The target was a cytoplasmic protein from Bacillaceae, possibly a single domain of it.

Target sequence: MHKMENLLPIGSIVILEGGNIKLMIYGRKQILVTDDDRNGQLFDYLSAPYPEGYVSQEYTYVFNHENIAEVVFKGHIDSEEEEFQKVLQKTTAE

Starting binder sequence: MEREFPGIRVRLKEWDGRWAIARIDFRGRTFVAPFPARSEEELEDLLDNFPEVARNYNFHFYFEQ

Predicted complex (target, then binder):
């Protein structure tokens, strides 16, 4: 069973399994409602391509922690981030 | 505290004066997620207008209407 751990902070840059594009994390625990899943699905991360950043909704990517192949850069952590991690840990889906 | 909308039921689980943790029943799925609310007035506004407010935070609609 996967043990719960803190998510990467916003600003982290990662590469996903099977990919070579750097992605910058700018959202966590996001619920997406799409044409393929109109009931909604919870994702650990929302990202934009690095170094471009957010361009449009079409060029944003969602994924879960287990999909990360490499952490290129870990974002800033301070006491505000530590407190927000507690809030994130309360986000779940069934 | 609970509110119901077409296709959405929201129930406040806890509130610490900054983050409201809500249970959302959406189209047969259940989510628990945080939403900012820094006063009782903000909390009431969030719950009374949940479908519109939630889209500004943790719900994203990526399909044509």
């Amino acid at each position: 069973m996967h043990k719960m751990e803190n998510l990467l902070p916003i600003g982290s840059i990662v590469i996903l399994e099977g990919g070579n594009i750097k992605l910058m994390i700018y959202g966590r625990k996001q619920i997406l409602v799409t044409d393929d899943d109109r009931n909604g699905q919870l994702f650990d991360y929302l990202s934009a391509p690095y170094p471009e950043g957010y361009v449009s909704q079409e060029y944003t990517y969602v994924f879960n922690h287990e999909n990360i192949a490499e952490v290129v850069f870990k974002g800033h952590i301070d006491s505000e981030e530590e407190e927000f991690q507690k809030v994130l840990q309360k986000t779940t889906a069934e | 505290m609970e509110r119901e909308f077409p296709g959405i039921r929201v129930r406040l689980k806890e509130w610490d004066g900054r983050w409201a943790i809500a249970r959302i029943d959406f189209r047969g799925r259940t989510f628990v997620a945080p939403f900012p609310a820094r006063s009782e007035e903000e909390l009431e506004d969030l719950l009374d207008n949940f479908p519109e407010v939630a889209r500004n935070y943790n719900f994203h609609f990526y399909f044509e209407q």

All structures and binding outcomes here were predicted by computation, and none was measured in the lab.

The first candidate carried F26E, in the binder's third strand, where F26 rested against target V33 and N39. The predicted effect on binding, judged against the starting baseline, was a reduction. The variant could not be placed reliably on the target. Glutamate probably made a poor partner for target V33, offering charge where the ring had offered a nonpolar surface.

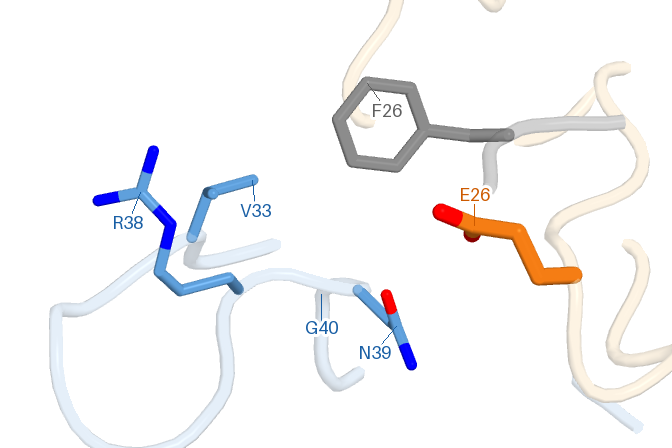
F26E overlaid on the baseline pose, with the old side chain gray, the new one orange, and target V33, R38, N39 and G40 blue. In every panel, a dashed line is a polar contact in that particular model; the discussion ignores those that don't recur across predictions.

R29N/Y62F changed two strands. Binder R29 formed a salt bridge with target D37 and contacted N39 and G40, while binder Y62 touched target L32, T34 and Q57 and paired with the V33 backbone. The substitutions rendered the binder neither more nor less potent in the prediction and were not kept. Binder N29 hydrogen-bonded to the target N39 backbone, and F62 only grazed target V33, suggesting that the salt bridge and tyrosine hydroxyl were dispensable here.

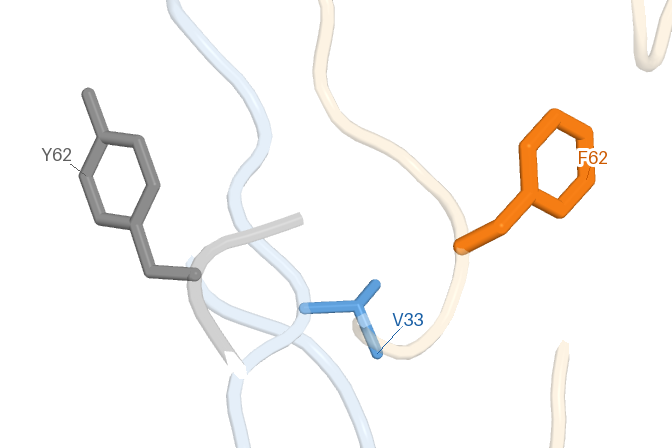
Y62F beside target V33, with the old binder overlaid on the new pose.

F31L/F61I replaced two binder rings: F31, which sat among target I31, G40, Q41, L42 and A93, and F61, which touched target V33. The variant's modelled engagement with the target likely faded. No dependable pose emerged. The smaller side chains may have filled these sites less well, though neither substitution was tested alone.

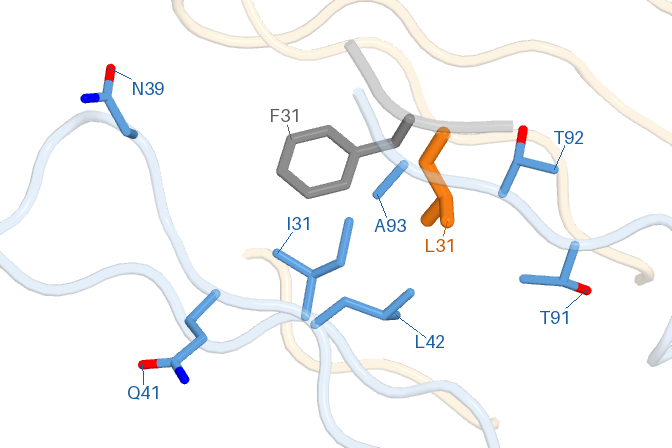
F31L among target I31, Q41, L42 and A93.

In V32A/Y62L, the outgoing valine shared a backbone hydrogen bond with target T92, and the tyrosine lay against target L32, T34 and Q57. Predicted binding held, and the baseline stayed. Binder A32 kept the backbone bond, which needs no particular side chain, while L62 made no lasting contact. The tyrosine again appeared to contribute little.

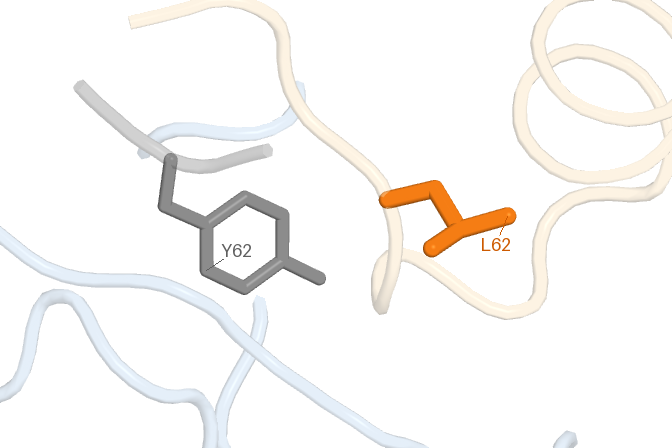
Y62L, with the old binder overlaid on the new pose and no target residue near enough to draw.

F26D put aspartate in place of the ring that met target V33 and N39. Its computed effect against the baseline was a reduction in binding. The pose was uncertain, but a short, charged side chain presumably could not cover the target's valine.

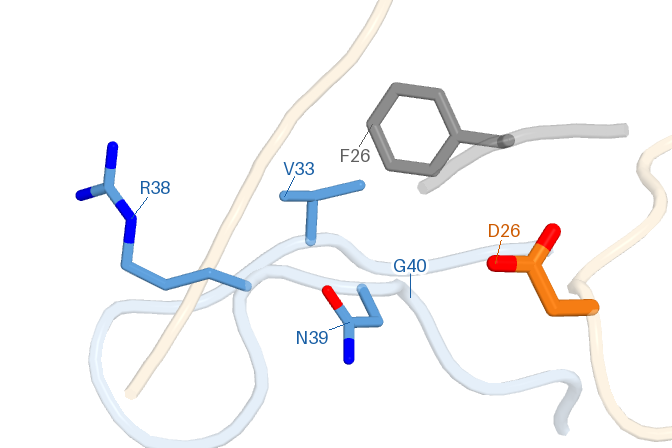
F26D overlaid on the baseline pose, near target V33, R38, N39 and G40.

E64R reversed the charge of a binder loop residue that had no consistent target contact. It left the binder's expected potency unchanged and was not adopted. The arginine only brushed target Q57, so its charge apparently found no useful partner.

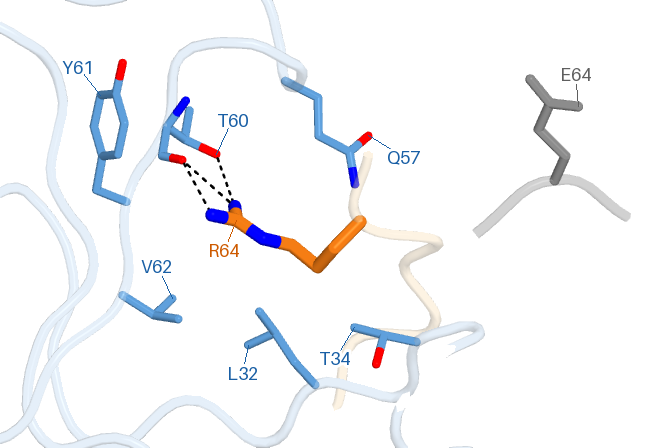
E64R near target L32, T34, Q57 and T60, with the old binder overlaid on the new pose.

F61L/F63W altered two binder residues that touched target V33, with F63 also reaching target T34, D35 and R38. Predicted engagement likely remained steady, and the baseline was retained. Binder L61 skimmed target V33, W63 lay against target V33 and T34, and Y62 lost its contact with target L32. This stretch seemed to tolerate some reshaping of its hydrophobic side chains.

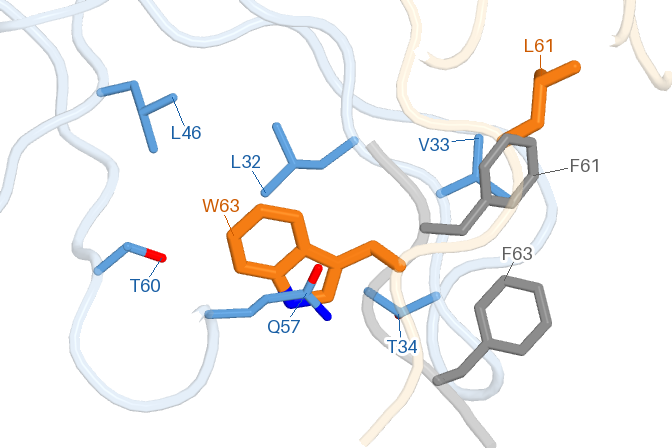
F61L/F63W near target L32, V33 and T34, with the old binder overlaid on the new pose.

Y62K placed lysine in the binder's fifth strand, where tyrosine had touched target L32, T34 and Q57. Predicted binding improved greatly, and this candidate became the baseline. K62 kept the backbone pairing with target V33, lay along target L32, Q57 and E58, and hydrogen-bonded to the backbones of target Q57 and T60. Lysine's carbon chain can cover nonpolar surface while its amine donates to carbonyl oxygens. Those added bonds probably explained a gain that phenylalanine and leucine had not offered.

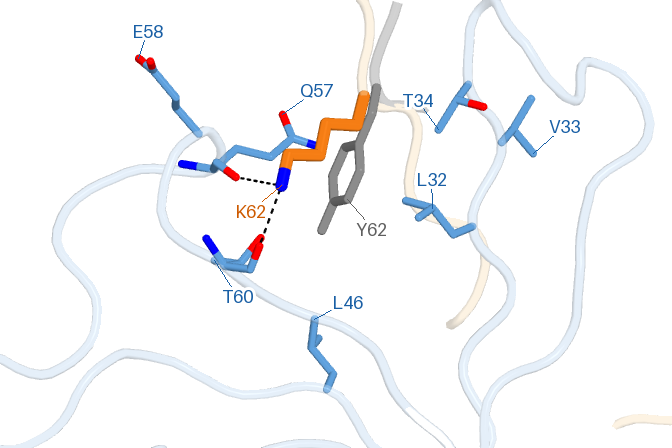
Y62K among target L32, V33, Q57, E58 and T60.

I21W/F26S enlarged binder I21, which leaned on target K90, and shrank F26, beside target V33 and N39. The predicted effect, judged against the new baseline, was a large reduction in binding. No reliable placement was found. Losing the ring fitted the earlier results at position 26, although the tryptophan may also have crowded its site.

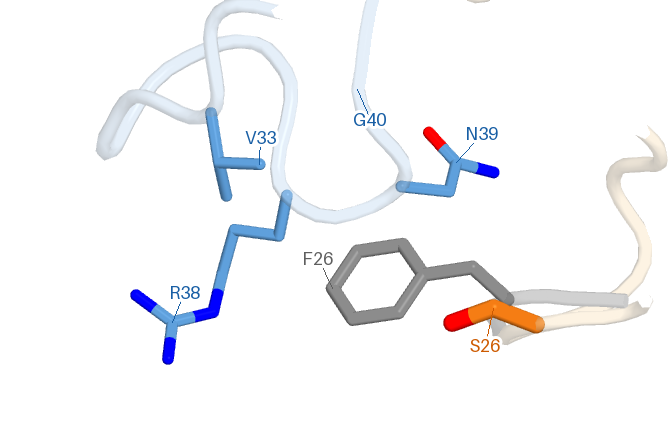
F26S overlaid on the baseline pose, near target V33, R38, N39 and G40.

F26Y/F31W kept both binder positions aromatic. F26 had met target V33 and N39, and F31 target I31, G40, L42 and A93. The pair rendered the binder far less potent in the prediction. Its contacts could not be established, but one or both sites may have lacked room for a larger, more polar side chain.

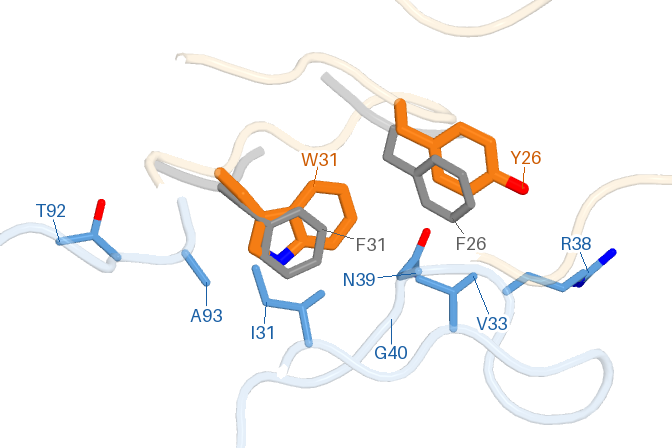
F26Y/F31W near target I31, V33, N39, G40 and A93.

P34A/E64L replaced binder P34, which nestled against target V87 and T91, and E64, whose backbone now hydrogen-bonded to target D35. The variant's computed engagement likely faded. A34 made only glancing contact with the proline's former partners, as did L64 with target D35 and D36. Looser packing at 34 or the lost bond at 64 could have been responsible.

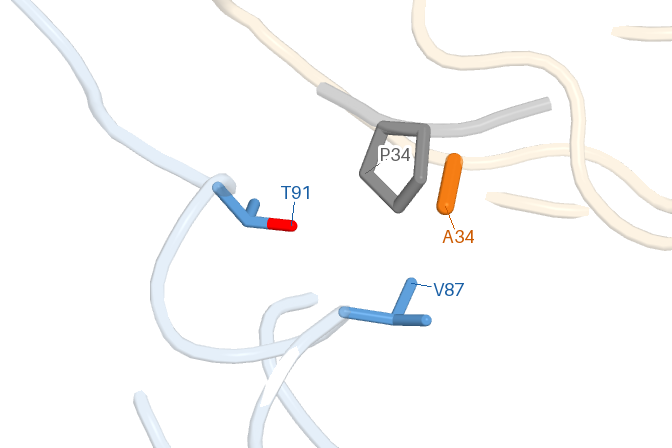
P34A beside target V87 and T91.

W19I/V32D exchanged binder W19, which covered F84 and V87 on a target helix, and V32, which paired with the target T92 backbone. Predicted binding worsened sharply. The complex had no trustworthy arrangement. Isoleucine may have covered too little of the helix, and aspartate, a poor strand former, may have disturbed the pairing.

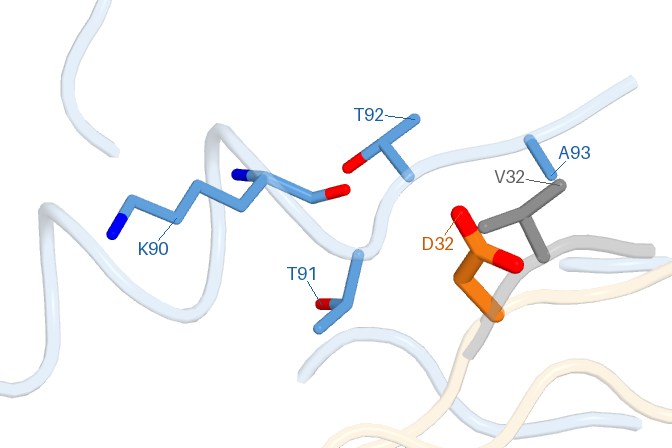
V32D near target K90, T91, T92 and A93.

R29W/H60S changed the arginine that bridged to target D37, together with binder H60, which hydrogen-bonded to target Q30, touched L46 and paired with the I31 and V33 backbones. The modelled effect on binding was a large reduction. No clear pose remained. Since an earlier candidate had tolerated losing R29, the tryptophan's bulk or the missing histidine contacts seemed likelier causes.

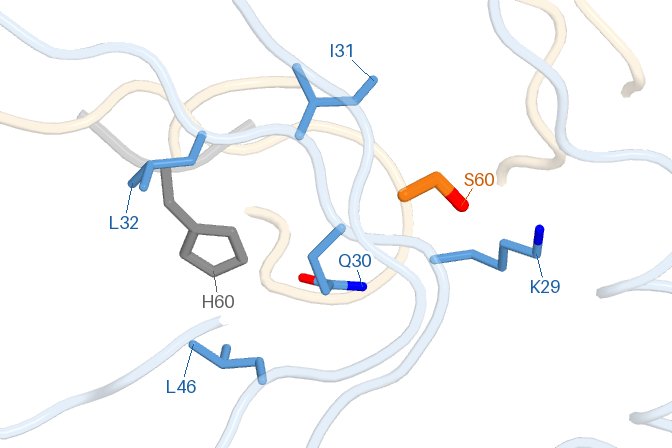
H60S overlaid on the baseline pose, near target Q30, I31, L32 and L46.

F63P/E64S altered the binder's tail, where F63 touched target V33, T34 and D35, and the E64 backbone bonded to target D35. The substitutions rendered the binder more potent in the prediction, and both entered the baseline. P63 only grazed target D35, but S64 hydrogen-bonded to the backbones of target D35 and D36 and to the D36 side chain. Elsewhere, binder E14 gained contact with target K90, and K62 lost contact with target E58. A small hydroxyl plausibly suited this acidic loop better than glutamate, and proline may have helped position it.

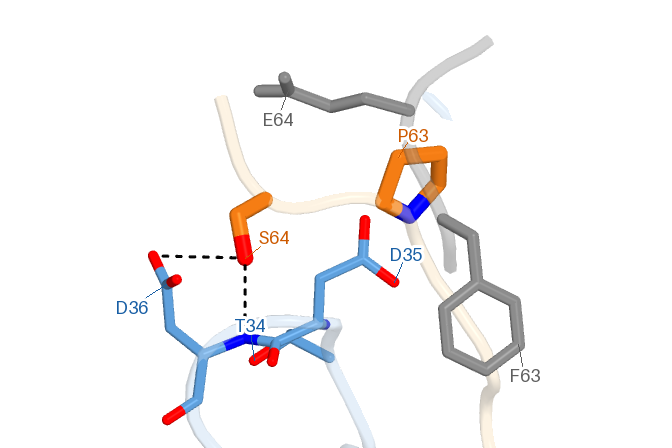
F63P/E64S beside target T34, D35 and D36, with the old binder overlaid on the new pose.

F26D/F59V replaced binder F26, next to target V33 and N39, and F59, which rested on target I31. The variant's predicted engagement likely faded a great deal. Its position on the target was unresolved. F26D had already been unfavorable alone, so any additional cost of the smaller residue at 59 was unknown.

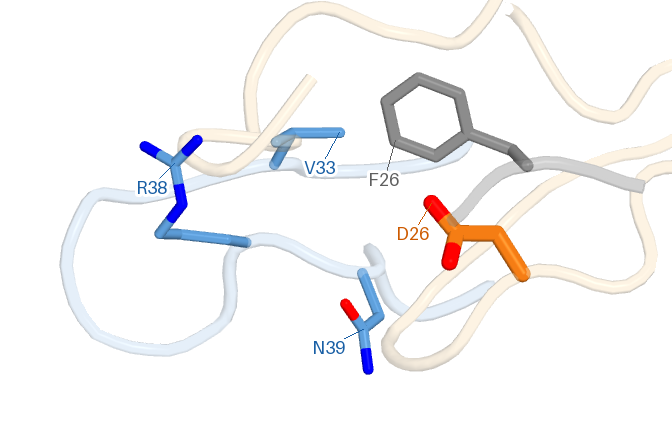
F26D overlaid on the baseline pose, near target V33, R38 and N39.

F61M/S64F changed binder F61, which touched target V33 and bonded through its backbone to target Q57, and S64, which bonded to target D35 and D36. Computed binding worsened greatly. M61 still met target V33 but lacked the Q57 bond, F64 lay against target D35 without hydrogen bonds, and binder F31 lost contact with target L42. The lost polar contacts probably mattered, though the two substitutions could not be separated.

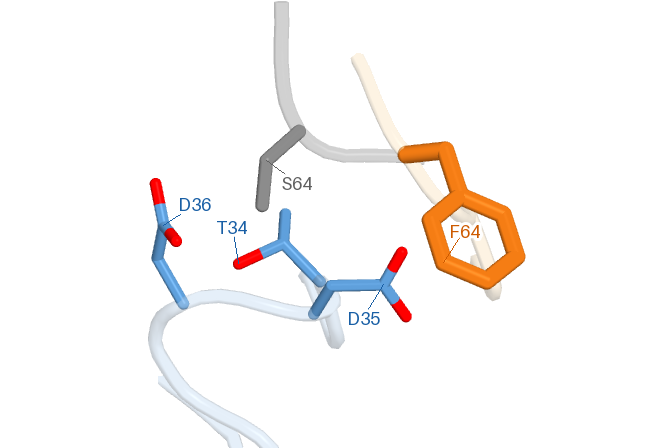
S64F beside target T34, D35 and D36.

T30I/V32N lay in the binder's fourth strand. In this baseline, T30 had no persistent target contact and V32 touched target T91. The predicted effect on binding was an improvement, and the pair was carried forward. I30 rested against target E94 and paired with its backbone, while N32 bonded to target T92 through both backbone and side chain. This restored backbone pairing seen in the starting design, perhaps because isoleucine favors strands and asparagine added a bond of its own.

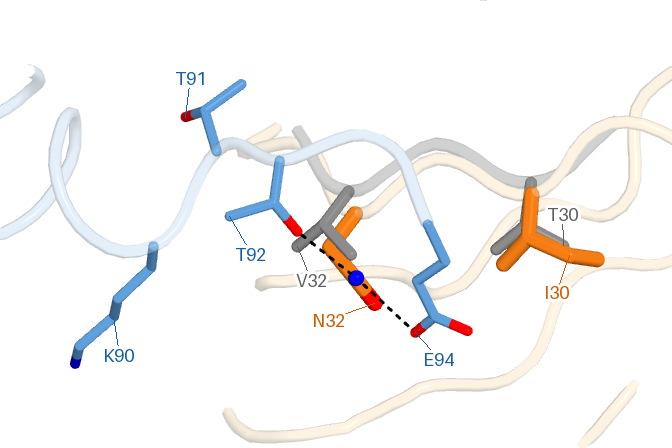
T30I/V32N alongside target K90, T91, T92 and E94.

F26E was then tried on the updated baseline, where F26 still met target V33 and N39. It rendered the binder far less potent in the prediction and was dropped. The variant had no dependable pose, suggesting that gains elsewhere had not made the ring dispensable.

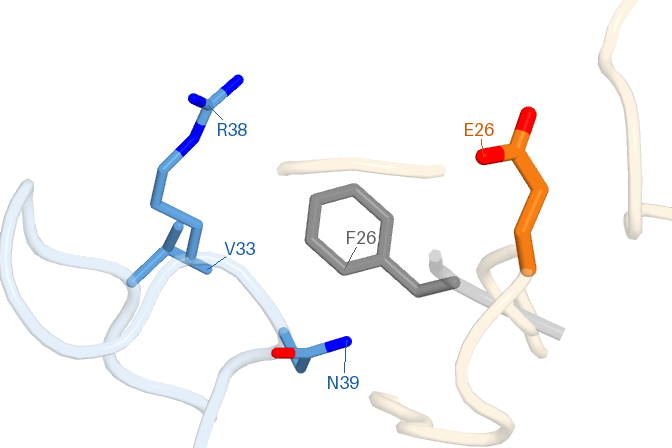
F26E overlaid on the baseline pose, near target V33, R38 and N39.

The best design overall carried T30I/V32N/Y62K/F63P/E64S. It was predicted to bind far better than the start, with a confidently modelled interface.

Final binder sequence: MEREFPGIRVRLKEWDGRWAIARIDFRGRIFNAPFPARSEEELEDLLDNFPEVARNYNFHFKPSQ

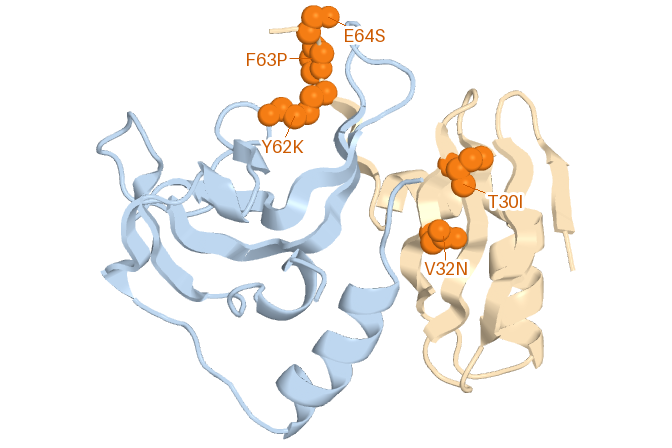
The final complex, with the target pale blue, the binder pale orange, and side chains that differ from the start shown as orange spheres.

The predictions favored a binder that paired backbones with two target segments: binder 58, 60 and 62 with target I31 and V33, and binder 30 and 32 with target E94 and T92. Each improvement added side-chain hydrogen bonds around this framework. The clearest was lysine at 62, reaching target Q57 and T60. Serine at 64, against the target's acidic loop, was favored together with proline at 63, and asparagine at 32 together with isoleucine at 30.

For nonpolar contact, the predictions favored phenylalanine at 26, over target V33. They also supported keeping binder W19, I21, F31, P34 and F59, along with the hydrogen-bonding H60, although that evidence came only from paired substitutions. They argued most directly against acidic residues at 26, and more tentatively against resizing F31, tryptophan at 21 or 29, aspartate at 32, and bulky nonpolar residues at 64.